# Designing a nanobody against a SiaC family protein

The target is a SiaC family regulatory phosphoprotein domain-containing protein from the Bacteroidota/Chlorobiota group.

Target sequence: MESLKIEKTLNTPFVHLDPDTGKLEIKGRSVPENPLEFYTPINDWLERFKAQAAERVLSLDVELEYFNTSSSKCLLDVFKKIAQLKASGAAVEINWWCEEFDDDMIEAGKDYQDLLENITFNIRIIAEQ

Starting nanobody, numbered sequentially: EVQLLESGGGLVQPGGSLRLSCAASGRTDSIYGMAWFRQAPGKERELVSEINKHGRTEYADSVKGRFTISRDNSKNTLYLQMNSLKPEDTAVYYCNALILTRDEATDYWGQGTLVTVSS

The predicted pose of the binder on its target:
Amino acid sequence: MESLKIEKTLNTPFVHLDPDTGKLEIKGRSVPENPLEFYTPINDWLERFKAQAAERVLSLDVELEYFNTSSSKCLLDVFKKIAQLKASGAAVEINWWCEEFDDDMIEAGKDYQDLLENITFNIRIIAEQ
Amino acid sequence: EVQLLESGGGLVQPGGSLRLSCAASGRTDSIYGMAWFRQAPGKERELVSEINKHGRTEYADSVKGRFTISRDNSKNTLYLQMNSLKPEDTAVYYCNALILTRDEATDYWGQGTLVTVSS
Repeated sequence: MESLKIEKTLNTPFVHLDPDTGKLEIKGRSVPENPLEFYTPINDWLERFKAQAAERVLSLDVELEYFNTSSSKCLLDVFKKIAQLKASGAAVEINWWCEEFDDDMIEAGKDYQDLLENITFNIRIIAEQ
Repeated sequence: EVQLLESGGGLVQPGGSLRLSCAASGRTDSIYGMAWFRQAPGKERELVSEINKHGRTEYADSVKGRFTISRDNSKNTLYLQMNSLKPEDTAVYYCNALILTRDEATDYWGQGTLVTVSS
């Protein structure tokens, strides 16, 4: 299957889903006018990936400067799709990257960690220079 | 299920103030965040302000400095204090609550309350 790459905009993050390496990335700012439309291709890609998920290793790296409430719901759907890949035989993890003093983003990561049972969800701190 | 009961809308002159309230009931322990949206005639519904369960707030640029969202710690009641109202603030204002649990990610909406800013 082909990779999914979505270029960053002012209101939407960069997305790169690489089926060959298993490295998945969402980075930037998520305030789309139509969040369902933006996130649907990502969830569709993950659903199709289930057919080859057995014995694969997948890592989703999320680094968001900011996201709105409607993105919160869509992001949870993405994370649940990642969790479903584990049931299909993949080894999966989600890494939530936060700047060291961004308390709001750290708390958001803890919220997702609490909502996602039986999946590795790591809160990763980016050290200040 | 979450039920949202809005109040506080009305007719007000430019420069005036209104305070909107939204009382949430039902499965309120699962509310991740609450928000105010508005929809003017012929326009799409837009986010006005939001607050999550940790108290983080956001505002549309058009209302920053004039509107204040808040939530009562002892109640499941959302407020929007609207000051320095302008005719362009005329809209139906909707309360929204987002439920996020292991089994559910659902938006609940109130019925809307009309705010009219006119001379």

All structures and outcomes here are computational predictions, not measurements.

## Tyr32Pro, Glu50Pro and Ala105Ser

With Tyr32Pro, Glu50Pro and Ala105Ser, one in each CDR, predicted affinity falls below that of the starting design. Neither molecule docks convincingly, so contacts cannot explain the drop. The starting design remains the running best.

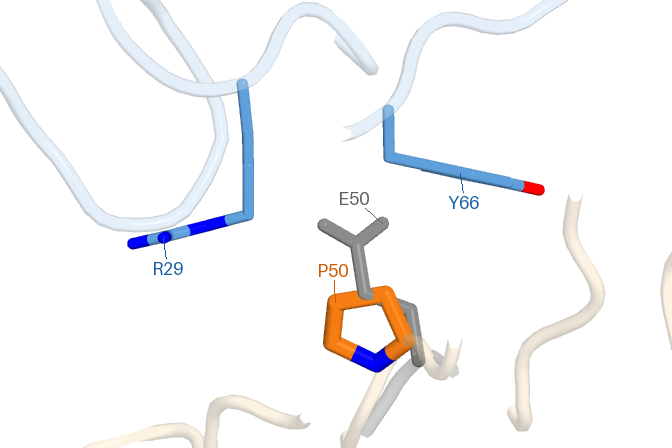
Glu50Pro with target Arg29 and Tyr66, the old binder laid onto the new pose (old side chain gray, new orange, target blue). Each close-up shows one of several predicted models, with close polar atoms joined by dashes; the text counts only contacts that most of the models share.

## Tyr32Ile, Lys53Arg and Leu98Gly

The model says Tyr32Ile, Lys53Arg and Leu98Gly together weaken the interface. Again there is no reliable placement to interpret, and the mutations are dropped.

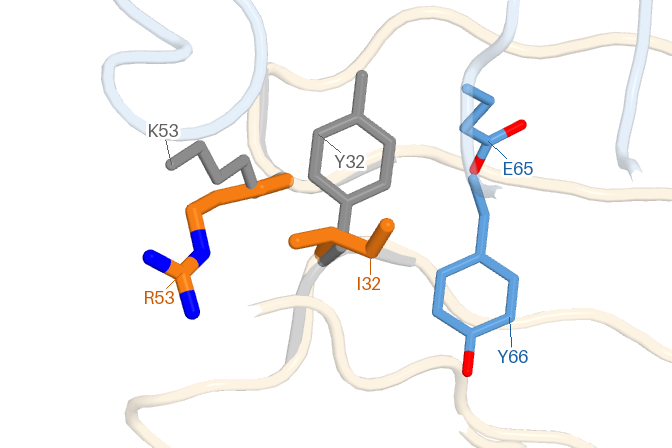
Tyr32Ile and Lys53Arg with target Glu65 and Tyr66, the old binder laid onto the new pose.

## His54Trp, Glu104Asp and Ala105Leu

The binder with His54Trp, Glu104Asp and Ala105Leu is a stronger predicted hit than the running best. A defined complex now appears. In CDR2, Trp54 lies against target Asp104 and Glu107 and hydrogen bonds to both. In CDR3, the binder's own Asp104 forms salt bridges with target Lys73 and Lys80, while Leu105 rests on Ser72, Lys73 and Leu76 of the same helix and makes a backbone hydrogen bond to Lys73.

Added nonpolar surface and matched charges probably both help, though the credit cannot be divided. All three mutations are carried forward.

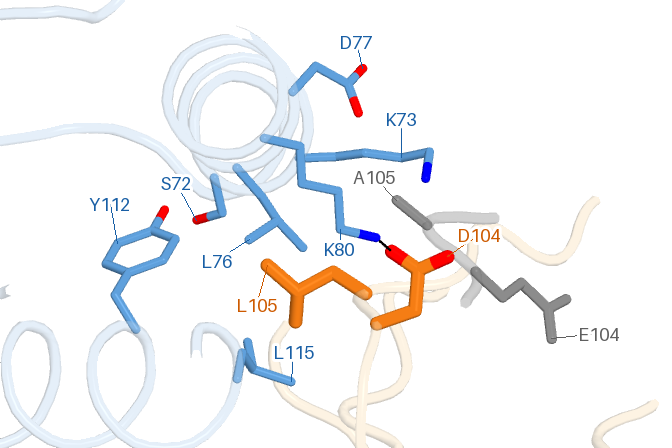
Ala105Leu and Glu104Asp with target Ser72, Lys73, Leu76, Asp77 and Lys80.

## Arg56Tyr and Asp107Tyr

Predicted affinity rises over the running best after Arg56Tyr and Asp107Tyr. Binder Arg56 touched target Tyr66 but sat near the like-charged Arg29, and tyrosine keeps the contact without the likely repulsion. In CDR3, Tyr107 leans on target Lys73, which the aspartate only grazed.

Either change could account for the gain, which comes although binder Glu50 loses contact with target Asn68 and Thr69, and binder Glu58 loses its salt bridge to Arg29. Both tyrosines are kept.

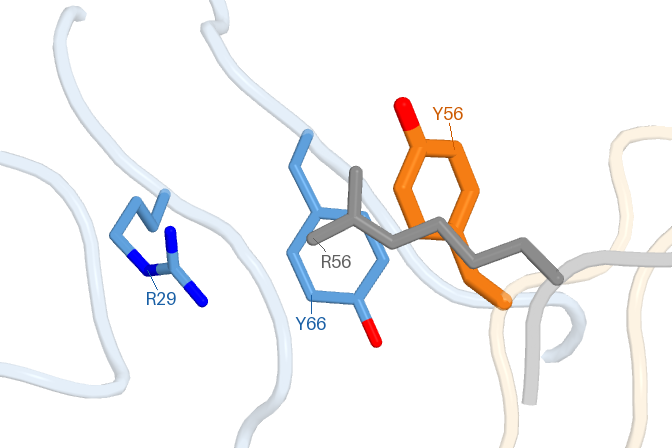
Arg56Tyr with target Arg29 and Tyr66.

## Leu100Pro

In the model, Leu100Pro strengthens the interface greatly. Yet this CDR3 position gives up contact: leucine lay against target Asp111 and Leu115, whereas proline only brushes Leu115.

The gains are elsewhere. Binder Tyr32 reaches target Leu115 and shifts its hydrogen bond from the side chain of Asp111 to its backbone, while binder Trp54 gains a hydrogen bond to Asp111. Tyr32 and binder Leu105 both leave target Ser72. Proline may stiffen the loop or make room for the two aromatics to settle. This mutant becomes the running best.

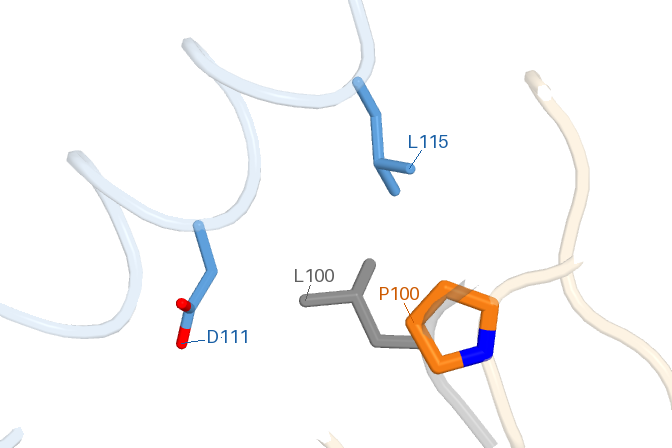
Leu100Pro with target Asp111 and Leu115.

## Tyr32Leu

The Tyr32Leu binder is predicted to be a far weaker hit than the running best. The CDR1 tyrosine covered target Asp111 and Leu115 and hydrogen bonded to the Asp111 backbone. With leucine, no dependable complex forms, which suggests that the ring, its hydroxyl or both are needed. Tyr32 stays.

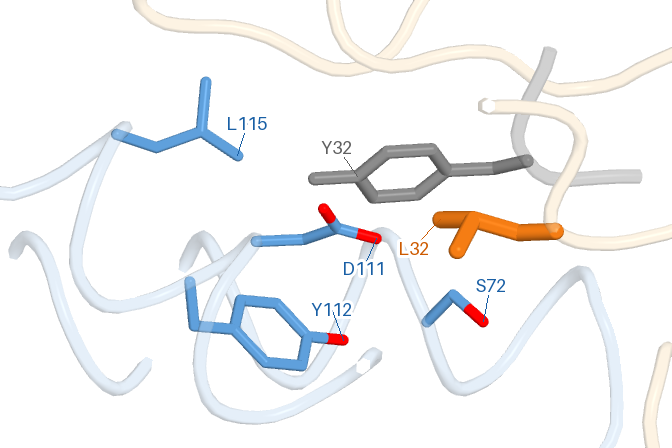
Tyr32Leu with target Ser72, Asp111, Tyr112 and Leu115.

## Gly33Ala and Arg102Gly

Computed affinity stays near that of the running best with Gly33Ala and Arg102Gly. The new methyl group at binder position 33 firms up a glancing contact with target Thr69, and position 102 merely skims target Leu115 with or without a side chain.

Binder Lys53 gains packing against target Glu107, and binder Asp103 a salt bridge to Lys80. However, Tyr32 loses its Asp111 backbone bond and Leu115 contact, and Trp54 no longer rests on target Asp104. These shifts may cancel, and the running best is unchanged.

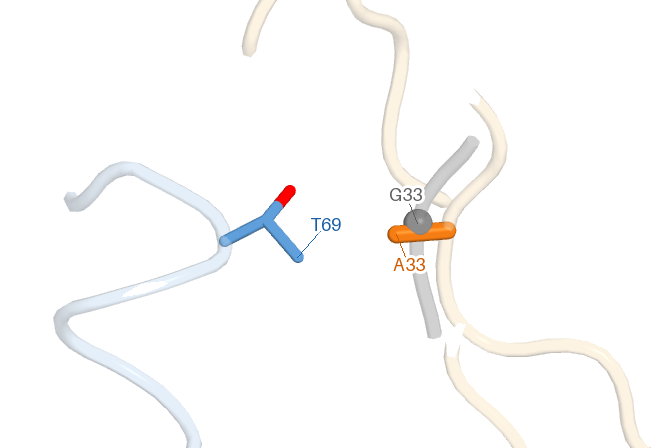
Gly33Ala with target Thr69.

## Asp103Glu

The model says Asp103Glu leaves the interface about as strong as before. Both binder residues hydrogen bond to target Lys80 through their backbone, which probably explains why the extra methylene matters little. Binder Tyr32 loses contact with target Leu115 at no evident cost. The mutation is not adopted.

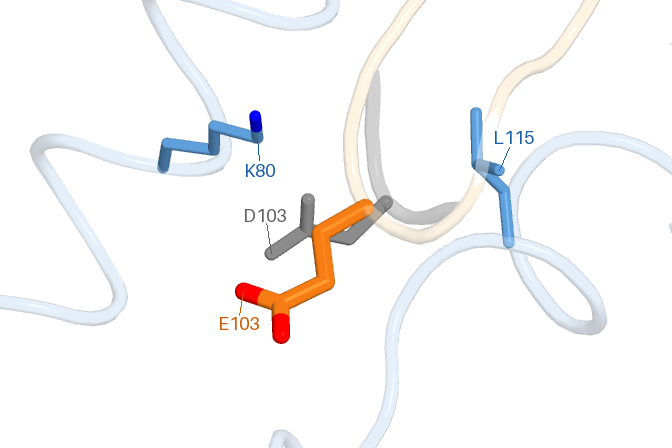
Asp103Glu with target Lys80 and Leu115.

## Tyr56His and Pro100Thr

With Tyr56His and Pro100Thr, the binder is a much weaker predicted hit than the running best. In that design, Tyr56 spreads across target loop residues Val31, Tyr66, Phe67 and Asn68. The smaller histidine keeps only Tyr66, adding a hydrogen bond to it. Thr100, like proline, hardly reaches target Leu115.

Binder Tyr32 returns to target Ser72 and loses the contacts it gained with proline, and binder Asn52 loses its bond to the Phe67 backbone. New hydrogen bonds from binder Glu50 and Trp54 do not compensate. Reduced aromatic coverage and a looser CDR3 are both plausible causes, and neither mutation is kept.

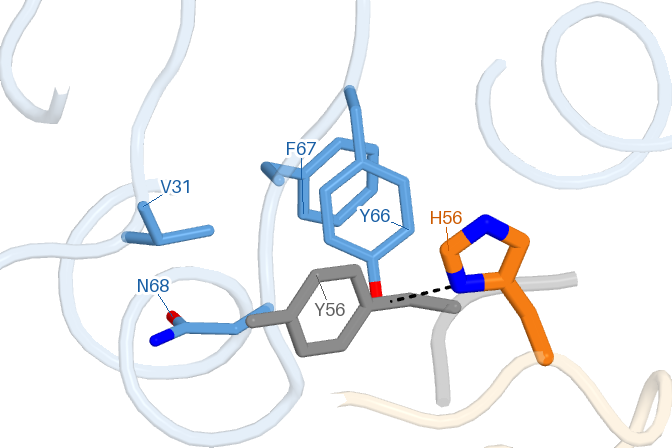
Tyr56His with target Val31, Tyr66, Phe67 and Asn68.

## Asn52Thr and Thr101Val

Relative to the running best, predicted affinity is about level after Asn52Thr and Thr101Val. Binder position 52 trades its hydrogen bond to the target's Phe67 backbone for packing against Asn68 and Thr69, while position 101 has no lasting target contact either way. Binder Tyr32 picks up target Tyr112, and binder Asp103 pairs with Lys80. The Asn52 bond thus looks replaceable, but the running best stands.

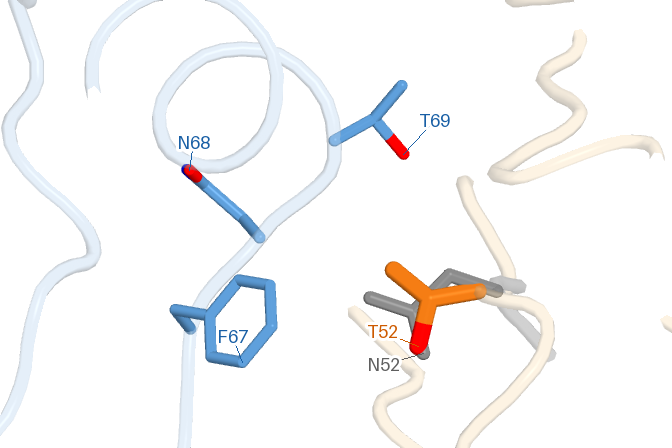
Asn52Thr with target Phe67, Asn68 and Thr69.

## Leu105Tyr

According to the model, Leu105Tyr weakens the interface severely. Binder Leu105 sat among target Lys73, Leu76 and Leu115, with its backbone bonded to Lys73, and the mutant cannot be placed with confidence. A long ring with a polar tip is probably a poor fit for this largely aliphatic spot. Leucine is retained.

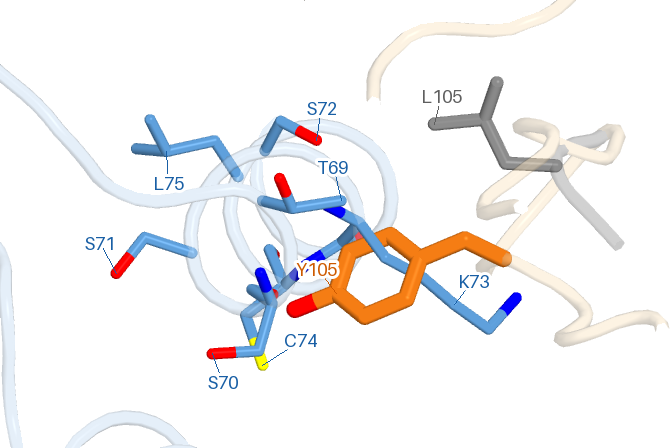
Leu105Tyr with target residues Thr69 to Leu75, the mutant laid onto the earlier design's pose.

## Tyr32Leu and Leu98Gln

The binder carrying Tyr32Leu and Leu98Gln is expected to be a far weaker hit than the running best. Its docking becomes uncertain, so neither Tyr32's hold on target Asp111 and Leu115 nor Leu98's packing against Thr69 and Lys73 has a clear replacement. Tyr32Leu did this alone, so we learn little about glutamine at 98. Both are discarded.

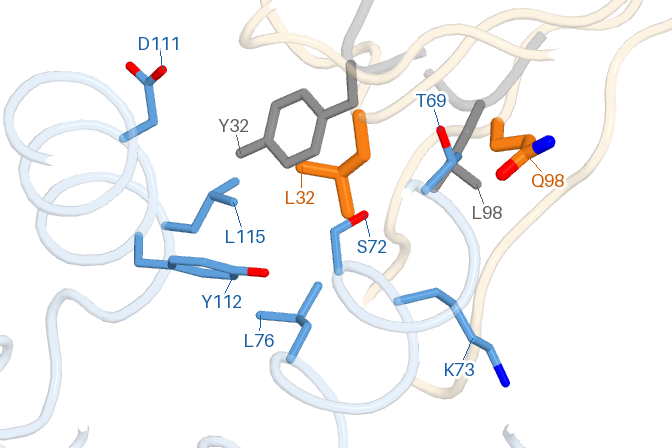
Tyr32Leu and Leu98Gln with target Thr69, Ser72, Lys73, Leu76, Asp111, Tyr112 and Leu115.

## Lys53Trp

Predicted affinity drops sharply from the running best with Lys53Trp. The binder's lysine formed salt bridges with target Glu107 and Asp111, and the mutant has no trustworthy binding mode. Tryptophan removes the positive charge facing this acidic helix and may also crowd its neighbour Trp54. Lys53 stays.

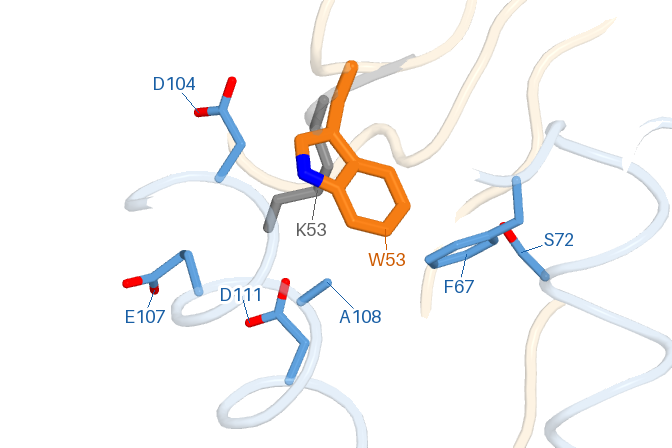
Lys53Trp with target Phe67, Ser72, Asp104, Glu107, Ala108 and Asp111.

## Tyr32Phe, Trp54His and Asp104Glu

The model has Tyr32Phe, Trp54His and Asp104Glu weakening the interface greatly. Each preserves only part of what the binder had. Phe32 still covers target Asp111 and Leu115 but lacks the hydroxyl for the backbone bond. Trp54 spanned target Phe67, Ser72, Asp104, Glu107, Ala108 and Asp111, whereas histidine keeps the Asp111 hydrogen bond but lies only against Asp104 and Ala108.

Binder Glu104 holds target Lys80 and is no longer close to the like-charged Asp77, but it loses Lys73. Any of these losses could contribute, and all three mutations are dropped.

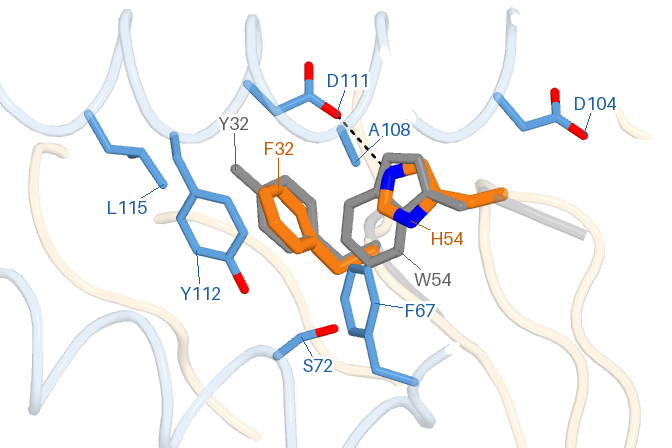
Trp54His and Tyr32Phe with target Phe67, Ser72, Asp104, Ala108, Asp111, Tyr112 and Leu115.

## Gly55Ser and Asp103Tyr

Given Gly55Ser and Asp103Tyr, the binder is a much weaker computed hit than the running best. Locally, little is lost: position 55 gives up a faint touch on target Asp104, while Tyr103 keeps the backbone bond to target Lys80 and adds contact with Glu117.

Farther off, binder Leu105 regains target Ser72, but Tyr32 loses Leu115, and both Tyr32 and Trp54 lose their hydrogen bonds to target Asp111. Serine may strain the CDR2 turn, or tyrosine may shift CDR3, and the contacts do not distinguish the two. Neither is kept.

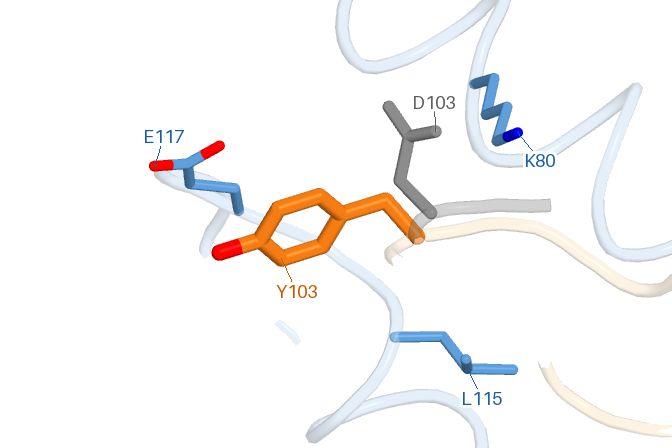
Asp103Tyr with target Lys80, Leu115 and Glu117.

## Asn52Glu, Arg102His and Leu105Tyr

Predicted affinity falls far below the running best after Asn52Glu, Arg102His and Leu105Tyr. No well-defined complex remains to show what replaces binder Asn52's bond to target Phe67, Arg102's light touch on Leu115, or Leu105's packing. Leu105Tyr alone was enough for such a collapse, so the other two cannot be judged. The set is discarded.

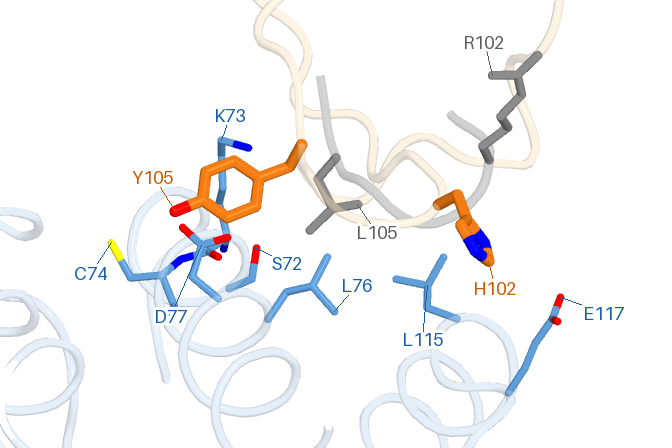
Leu105Tyr and Arg102His with target Ser72, Lys73, Leu76, Asp77, Leu115 and Glu117, the mutant laid onto the earlier design's pose.

## Trp54Arg and Tyr107Asp

The model says Trp54Arg and Tyr107Asp weaken the interface drastically. The binder loses both the broad indole surface at 54 and the ring resting on target Lys73, and no longer docks reliably. Arginine near the target's acids and aspartate near its lysine look complementary, so shape may matter more than charge at one or both positions. Both aromatics are retained.

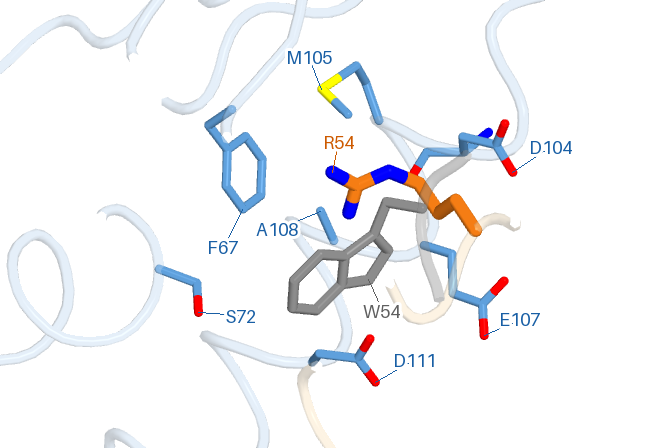
Trp54Arg with target Phe67, Ser72, Asp104, Glu107, Ala108 and Asp111, the mutant laid onto the earlier design's pose.

## What this target wants from a binder

The best design overall carries His54Trp, Arg56Tyr, Leu100Pro, Glu104Asp, Ala105Leu and Asp107Tyr. Its interface is confidently modelled, and its predicted binding is far stronger than the starting nanobody's.

Final sequence: EVQLLESGGGLVQPGGSLRLSCAASGRTDSIYGMAWFRQAPGKERELVSEINKWGYTEYADSVKGRFTISRDNSKNTLYLQMNSLKPEDTAVYYCNALIPTRDDLTYYWGQGTLVTVSS

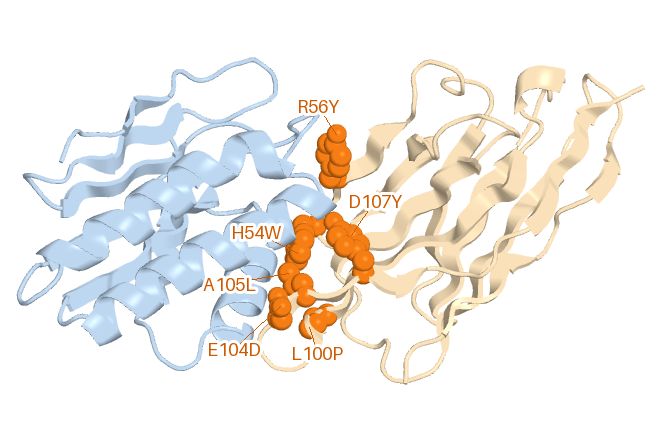
The final complex, target pale blue and binder pale orange, with side chains that differ from the start as orange spheres.

The predictions favor a binder that bridges two target helices and the adjoining loop. Along the acidic helix bearing target Glu107 and Asp111, they favor a positive charge at binder position 53, a broad tryptophan at 54, and a tyrosine at 32 that can hydrogen bond to the Asp111 backbone. Tyrosine at 56 covers the loop around target Tyr66, and binder Glu50 hydrogen bonds to Thr69.

On the other helix, they favor aspartate at binder position 104 to pair with target Lys73 and Lys80, and leucine at 105 against Leu76, with binder Leu98 and Tyr107 also resting on Lys73. Proline at 100 appears to help by positioning other residues.

Single mutants give the clearest warnings: avoid leucine at 32, tryptophan at 53 and tyrosine at 105. Smaller rings at 54 and 56 also look unfavorable, though they were tested only alongside other mutations. Binder positions 33, 52 and 101 to 103 tolerate some substitutions, without predicted gain.